Designing a nanobody against a TerB family protein

The target is a TerB family tellurite resistance protein from a Cyclobacteriaceae bacterium, and the sequence used here may be a single domain of it.

Target sequence: MEQNTYFDALLYLLRVIVYADGVFDEDEVRAIKDICKQEDVSEEYYGDFVSRTKGFSEKKMYQNGIDMIQECTLDEQLRTFAWLYKIAEVDGKVHVKEVRFLLYSLRHTDIEFAQVEKKAGELPAILV

The binder is a nanobody of 120 residues, numbered sequentially along the chain rather than by an antibody scheme.

Starting sequence: QVQLQESGGGLVQAGGSLRLSCAASGSTSRIKLTGWYRQAPGKEREFVAGIDILGGKVYADSVKGRFTISRDNDTVYLQMNSLKPEDTAVYYCAASVSGMSFDEEDFDYWGQGTQVTVSS

Backbone model:
């Protein structure tokens, strides 16, 4: 399976945001599957990613995600954070822990929150 | 609290197939990972296969291509094809509510196990 820097960065951060609160949210799971479909991240690619990251701690997953996102283009970085933003509001409610995760992650980049909000408005709706 | 119940074990001839089931009950909405481990007499327990809430699947090298893990709601299945005598073991289902890796220490709940015996 040929590795893709953008796909890996996206998957690292998506997995961390979902697992961070310790509570299963069916809407969040469905949203991530929808995001993967829209970004052409196949089920096979995701399975390979999980296999390659077997045994990684949450801390390592996050560090890898942050390191790899910085290797992405600005547009790829914005798309990634915009998808994280859409996860944080997936059921029409703002999820405080996910917003805090997003804001903390942005401190590792030159991206402002307002840019993320604008980009999120330009991306396709999820859970349609 | 989560409870896990394995079923589907038994005696089968080499080359045969078995399907194990792991039914979860209790606070199942918190399960992030489900895995299968096995332990043969006199050996350490070893990882067999795992699945996360997003459907990502991981297999031990020894079973890759022969075993398939899947999930339907609160039940996780392990389809075991082309069974070998070396697959003889007690198979345990395990669930994690806090981990994101398939390390044995990250699994919080364990079933009682189901015996699989593969005769030559």
């Amino acid at each position: 399976m040929e590795q893709n820097t953008y796909f890996d960065a996206l998957l690292y951060l998506l997995r961390v945001i979902v697992y961070a609160d310790g509570v299963f949210d069916e809407d969040e799971v469905r949203a991530i599957k929808d995001i993967c479909k829209q970004e052409d991240v196949s089920e096979e690619y995701y399975g390979d990613f999980v296999s390659r990251t077997k045994g990684f701690s949450e801390k390592k997953m996050y560090q890898n995600g942050i390191d790899m996102i910085q290797e992405c283009t600005l547009d790829e970085q914005l798309r990634t954070f915009a998808w994280l933003y859409k996860i944080a509001e997936v059921d029409g409610k703002v999820h405080v822990k996910e917003v805090r995760f997003l804001l903390y992650s942005l401190r590792h980049t030159d991206i402002e929150f307002a840019q993320v909000e604008k980009k999120a408005g330009e991306l396709p709706a999820i859970l349609v | 609290q989560v409870q896990l119940q394995e079923s589907g074990g038994g005696l089968v001839q080499a080359g045969g197939s078995l399907r194990l089931s792991c039914a979860a009950s209790g606070s199942t909405s918190r399960i992030k990972l489900t895995g299968w481990y096995r332990q043969a007499p006199g050996k350490e327990r070893e990882f067999v296969a795992g699945i996360d809430i997003l459907g990502g699947k991981v297999y031990a090298d020894s079973v890759k291509g022969r075993f398939t893990i899947s999930r339907d709601n609160d039940t996780v299945y392990l389809q075991m094809n082309s069974l070998k005598p070396e697959d003889t073991a007690v198979y345990y289902c395990a669930a994690s509510v806090s981990g994101m890796s398939f390390d044995e220490e990250d699994f919080d709940y364990w079933g009682q196990g189901t015996q699989v015996t593969v005769s030559s």

The site on the target is built from helices and loops. The helices supply Arg15, Tyr19, Val29, Ile32, Tyr46, Val50, Glu58 and Met61, among others, while the loops run from Gly22 to Phe24 and from Lys54 to Phe56. The nanobody meets this surface with its three binding loops, CDR1, CDR2 and CDR3, and with its framework residue Phe47. All structures and outcomes here are computed, not measured. Each round makes one or more replacements in the baseline, the best design so far, and is compared with it.

Round 1 changes serine 29 to leucine in CDR1 and glycine 56 to tryptophan in CDR2. Predicted binding is greatly reduced. In the baseline, Ser29 only grazes the target's Phe24, and Gly56 sits at the edge of the target's Tyr46 and Val50. The variant cannot be placed reliably on the target, so it has no contacts to inspect. Both replacements add bulk, and glycine also allows backbone angles that other residues resist, but the pair does not tell us which is responsible.

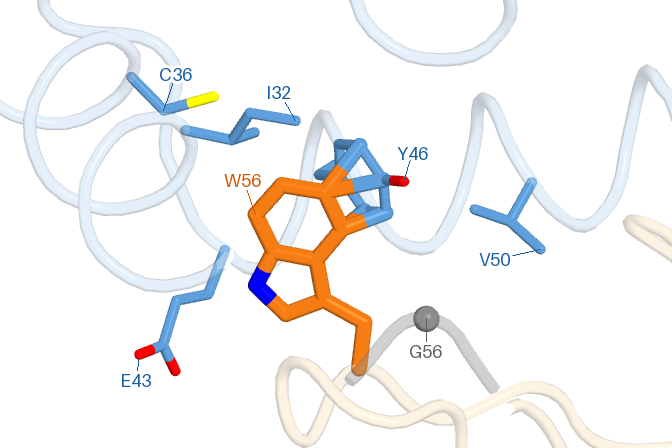
Glycine 56 to tryptophan, with the old side chain in gray, the new one in orange and target residues, including Glu43, Tyr46 and Val50, in blue. Each close-up shows one of several predicted models, with close polar atoms joined by dashes; the description keeps to bonds found in a majority of the models.

Round 2 takes lysine 57 to tyrosine in CDR2, and predicted binding is reduced. Either side chain makes only glancing contact with the target's Gly47, so the ring gains no packing. Elsewhere, the binder's Met100 loses its backbone hydrogen bond to the target's Arg15. That loss may account for the result, though the local contacts do not show how it arises.

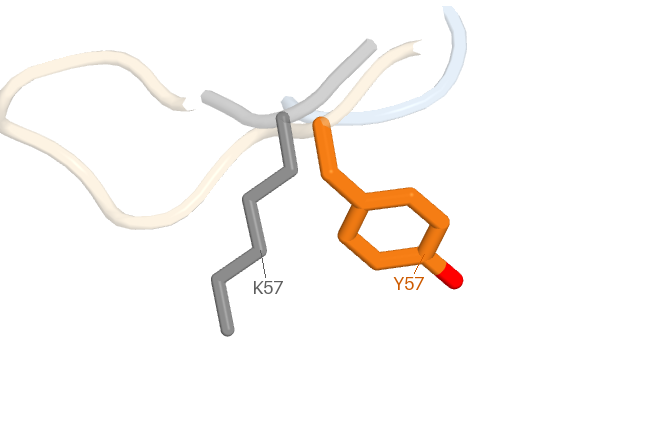
Lysine 57 to tyrosine, with no target residue near enough to be drawn.

In round 3, the replacement is leucine 54 to alanine, also in CDR2. Predicted binding is sharply reduced. The binder's Leu54 rests against the target's Val29, Ile32 and Tyr46, a hydrophobic patch well suited to a branched, nonpolar side chain. With alanine, no dependable complex emerges, probably because a lone methyl group cannot reach across that patch.

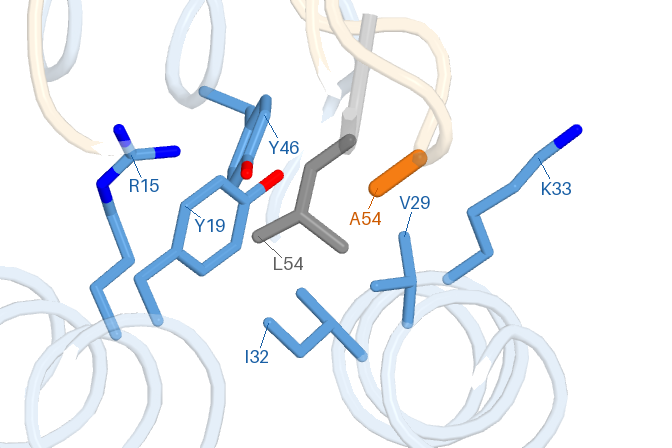
Leucine 54 to alanine, shown with the target's Val29, Ile32 and Tyr46.

Round 4 tries leucine 54 to glycine, with predicted binding again much reduced. Nothing remains of the side chain that met the target's Val29, Ile32 and Tyr46, and the binder's position becomes uncertain. Glycine may loosen the loop too, but the alanine result suggests that lost packing is explanation enough.

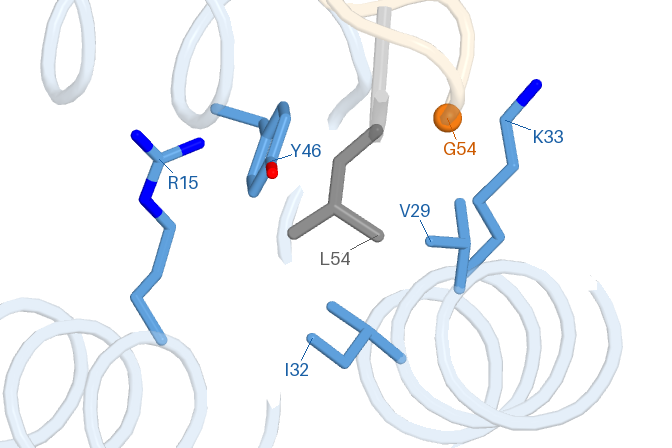
Leucine 54 to glycine beside target residues Val29, Ile32, Lys33 and Tyr46.

Round 5 changes leucine 54 to phenylalanine. The result is strongly reduced predicted binding. Phenylalanine is hydrophobic, like the leucine it replaces, yet it yields no trustworthy arrangement against the target. We can infer that the space among the target's Val29, Ile32 and Tyr46 selects for shape as well, and that a flat, rigid ring fits it poorly.

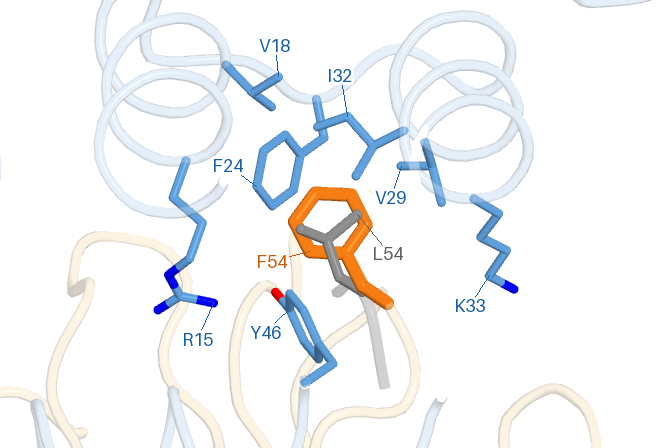
Leucine 54 to phenylalanine among the target's Phe24, Val29, Ile32 and Tyr46.

Round 6 pairs leucine 33 to methionine in CDR1 with glycine 56 to glutamate in CDR2. Predicted binding is reduced by a wide margin. The binder's Leu33 has no consistent contact with the target, while its Gly56 skims the target's Tyr46 and Val50. No reliable complex is found for the variant. A side chain at position 56 is a plausible suspect, as in round 1, but neither round isolates it.

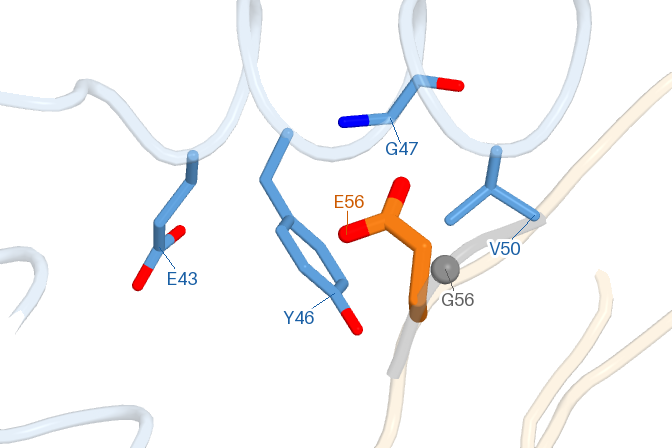
Glycine 56 to glutamate, drawn with the target's Glu43, Tyr46, Gly47 and Val50.

Round 7 moves to CDR3 with serine 101 to glutamine, leaving predicted binding essentially unchanged. Serine lies against the target's Gly55, and the longer glutamine reaches the target's Phe56 as well. A wider contact is therefore not automatically a better one, and the baseline keeps its serine.

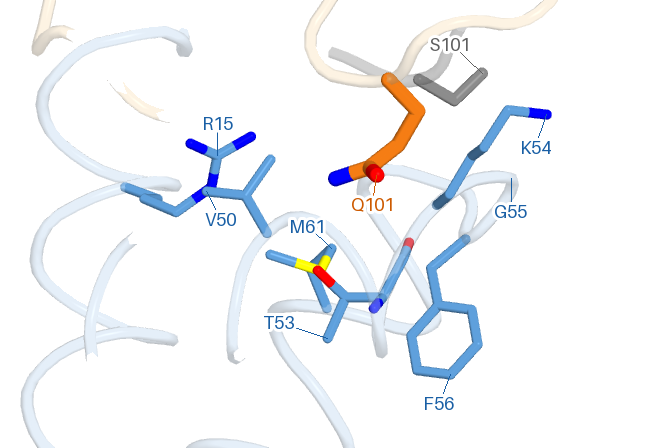
Serine 101 to glutamine near the target's Lys54, Gly55 and Phe56.

Round 8 combines serine 101 to lysine with aspartate 103 to tyrosine, both in CDR3. Predicted binding is heavily reduced. In the baseline, Ser101 contacts the target's Gly55 and Asp103 just brushes it, whereas the variant has no well-defined placement. A positive charge near the target's Lys54 could be unfavorable, as could the bulk of the tyrosine, and the two effects cannot be separated.

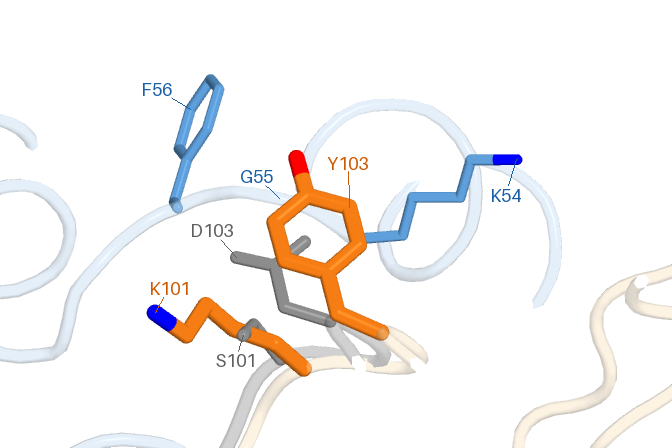
Serine 101 to lysine and aspartate 103 to tyrosine, with the target's Lys54, Gly55 and Phe56.

Round 9 changes aspartate 103 to serine alone. Predicted binding is improved, and this design becomes the baseline. Serine makes the same marginal contact with the target's Gly55 as aspartate, so the contacts do not explain the gain. A small, uncharged residue may simply be easier to accommodate at the rim of the interface.

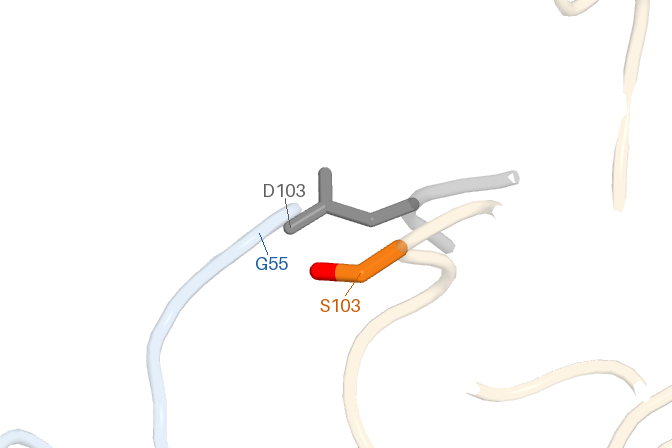
Aspartate 103 to serine next to the target's Gly55.

Round 10 brings leucine 54 to tryptophan in CDR2 and phenylalanine 102 to tryptophan in CDR3, and predicted binding is greatly reduced. The baseline sets Leu54 against the target's Val29, Ile32 and Tyr46, and Phe102 against the target's Val50 and Lys54. With both enlarged, there is no convincing complex. Given the phenylalanine result at position 54, a still larger ring there could be sufficient cause, so we learn little about position 102.

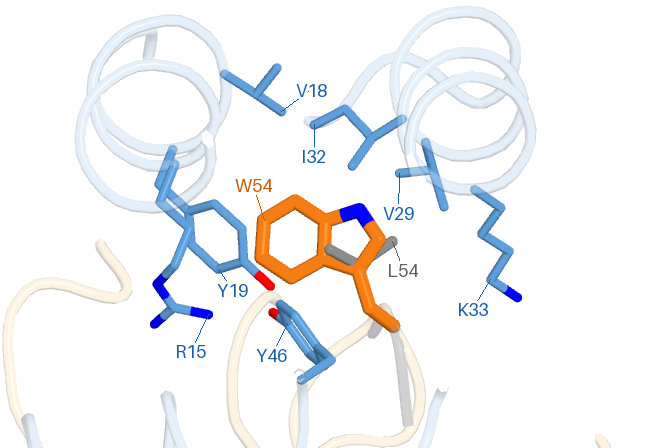
Leucine 54 to tryptophan, overlaid on the baseline pose with the target's Val29, Ile32 and Tyr46.

In round 11, leucine 33 to glycine in CDR1 leaves predicted binding about the same. In this baseline the leucine lightly touches the target's Tyr19, and glycine makes no lasting contact. The binder's Asp52 also loses a hydrogen bond to Tyr19, and its Met100 no longer packs against the target's Glu58 and Met61. These losses appear to be tolerated, but nothing is gained and the leucine stays.

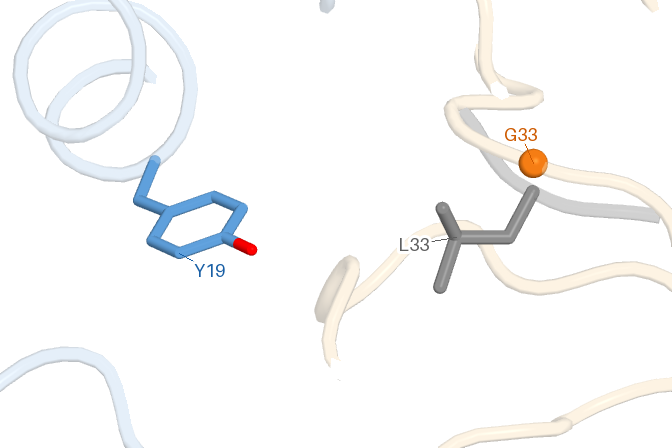
Leucine 33 to glycine, shown with the target's Tyr19.

Round 12 tests leucine 54 to serine. Predicted binding is much reduced. Serine is short and polar, a poor substitute for leucine against the target's Val29, Ile32 and Tyr46, and the variant finds no settled position. Since both smaller and aromatic residues fare badly here, the patch seems to call for a nonpolar side chain of leucine's size and shape.

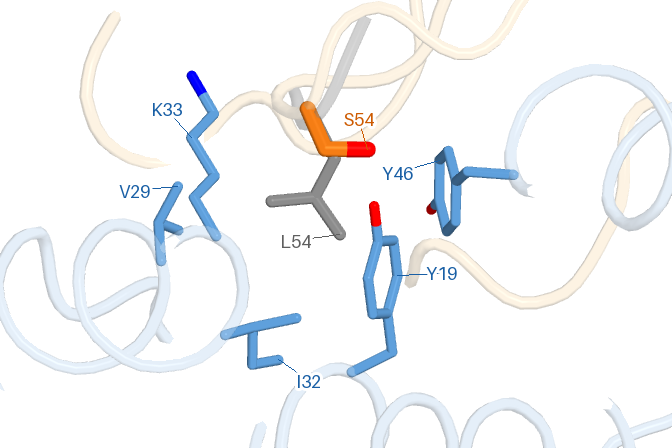
Leucine 54 to serine, overlaid on the baseline pose with the target's Val29, Ile32, Lys33 and Tyr46.

Round 13 takes lysine 32 to phenylalanine in CDR1. Predicted binding is improved, and the replacement joins Ser103 in the baseline. The lysine hydrogen bonds to the backbone of the target's Tyr19 and lies along Tyr19, Gly22 and Phe24. Phenylalanine gives up that bond and packs against the target's Arg15, Tyr19 and Phe24. Aromatic rings and an arginine are good neighbors for a phenyl group, which probably underlies the gain.

The surrounding contacts shift as well. The binder's Ser29 forms a backbone-to-backbone hydrogen bond with the target's Phe24, and its Ser98 gains a backbone hydrogen bond to the target's Tyr19. In exchange, the binder loses hydrogen bonds from Asp52 to Tyr19 and from Ser101 to the Phe56 backbone, along with the packing of Ile53 on Val29.

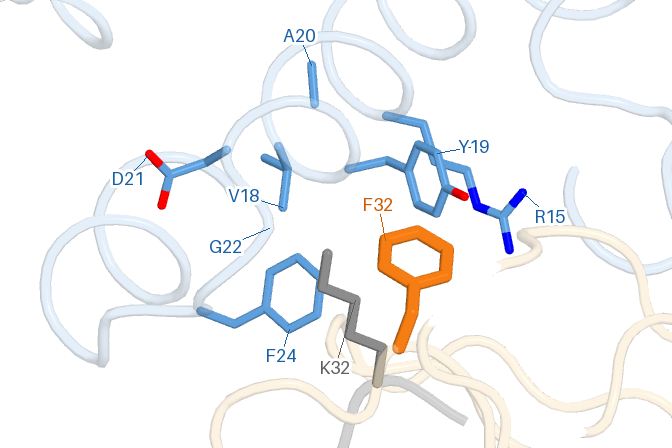
Lysine 32 to phenylalanine among the target's Arg15, Tyr19, Gly22 and Phe24.

Round 14 changes glycine 56 to aspartate, and predicted binding is sharply reduced. The glycine lies just at the surface of the target's Tyr46, Gly47 and Val50, while the aspartate variant cannot be positioned with confidence. This time position 56 is changed alone. Repulsion from the target's nearby Glu43 is possible, but lack of room or a need for glycine's backbone freedom would also fit the tryptophan result in round 1.

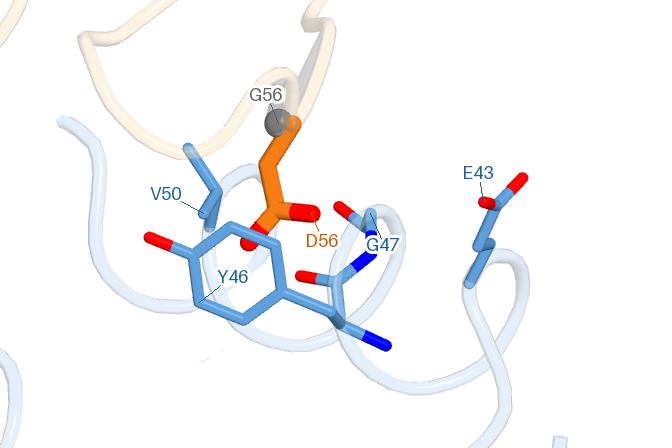
Glycine 56 to aspartate, overlaid on the baseline pose with the target's Glu43, Tyr46, Gly47 and Val50.

Round 15 pairs phenylalanine 32 to valine in CDR1 with isoleucine 53 to alanine in CDR2. Predicted binding is strongly reduced. The binder's Phe32 covers the target's Arg15, Tyr19 and Phe24, and its Ile53 also leans on Phe24. Shortening both leaves no reliable complex, probably because too much nonpolar surface is withdrawn from around Phe24. How the loss divides between them is unknown.

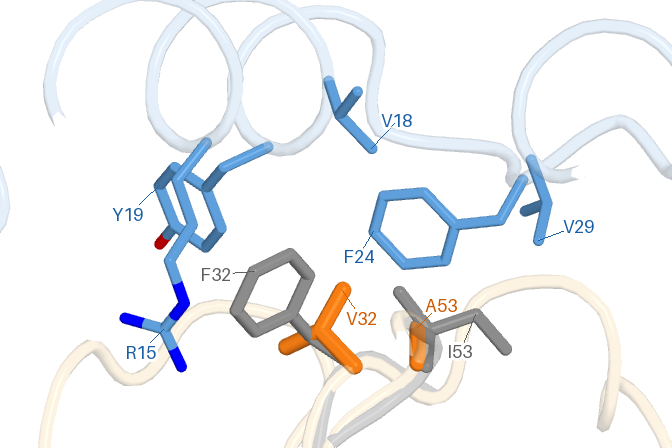
Phenylalanine 32 to valine and isoleucine 53 to alanine, overlaid on the baseline pose with the target's Arg15, Tyr19, Phe24 and Val29.

Round 16 combines valine 97 to methionine and serine 101 to glycine in CDR3. Predicted binding is improved, and both are carried forward. Methionine, like valine, only grazes the target's Tyr19. At position 101, serine's packing against the target's Gly55 and Phe56 gives way to a backbone-to-backbone hydrogen bond with Gly55. Elsewhere, the binder's Arg30 gains contact with the target's Val23, and its Val58 loses contact with the target's Ser51. Glycine may let the two backbones approach more closely, but neither replacement is tested alone, so the credit belongs to the pair.

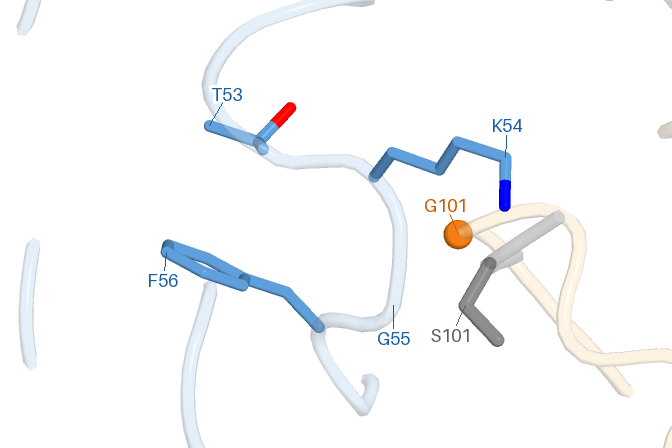
Serine 101 to glycine beside the target's Thr53, Lys54, Gly55 and Phe56.

The design from round 16 is the best overall. It differs from the start by lysine 32 to phenylalanine, valine 97 to methionine, serine 101 to glycine and aspartate 103 to serine. Its predicted binding is greatly improved over the starting design, and its interface is modelled with confidence.

Final sequence: QVQLQESGGGLVQAGGSLRLSCAASGSTSRIFLTGWYRQAPGKEREFVAGIDILGGKVYADSVKGRFTISRDNDTVYLQMNSLKPEDTAVYYCAASMSGMGFSEEDFDYWGQGTQVTVSS

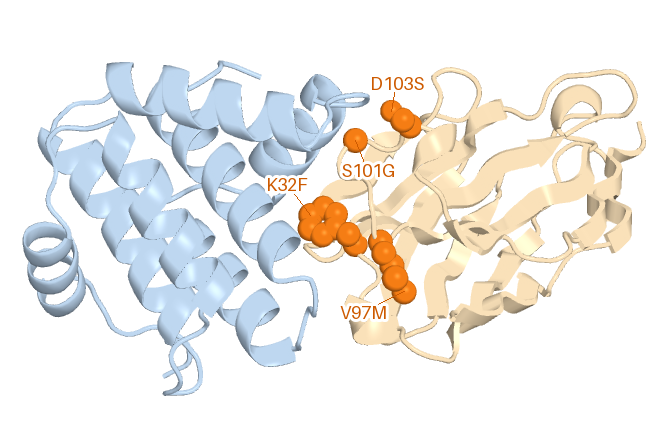
The whole final complex, with the target in pale blue, the binder in pale orange and the side chains that differ from the start as orange spheres.

For this target, the predictions favor well-fitted hydrophobic side chains at two places. Binder position 54 does best with leucine against the target's Val29, Ile32 and Tyr46. Position 32 does best with an aromatic ring against the target's Arg15, Tyr19 and Phe24, with the binder's Ile53 sharing Phe24. The modelled interface also rests on residues never varied alone. The binder's Asp52 forms a salt bridge with Arg15 and a hydrogen bond with Tyr46, and its Met100 packs against Arg15, Val16, Tyr19, Glu58 and Met61. Its Val58 and Phe102 cover the target's Val50 and Lys54, and its Phe47 also meets that lysine.

Around this core, the favored design makes hydrogen bonds through the backbone, from binder positions 29, 98, 100 and 101 to the target's Phe24, Tyr19, Arg15 and Gly55 respectively. The predictions favor glycine at binder position 56, serine at 103, and glycine at 101 together with methionine at 97. They argue against small or aromatic residues at 54, a side chain at 56, tyrosine at 57, shrinking 32 and 53 together, and combining lysine at 101 with tyrosine at 103.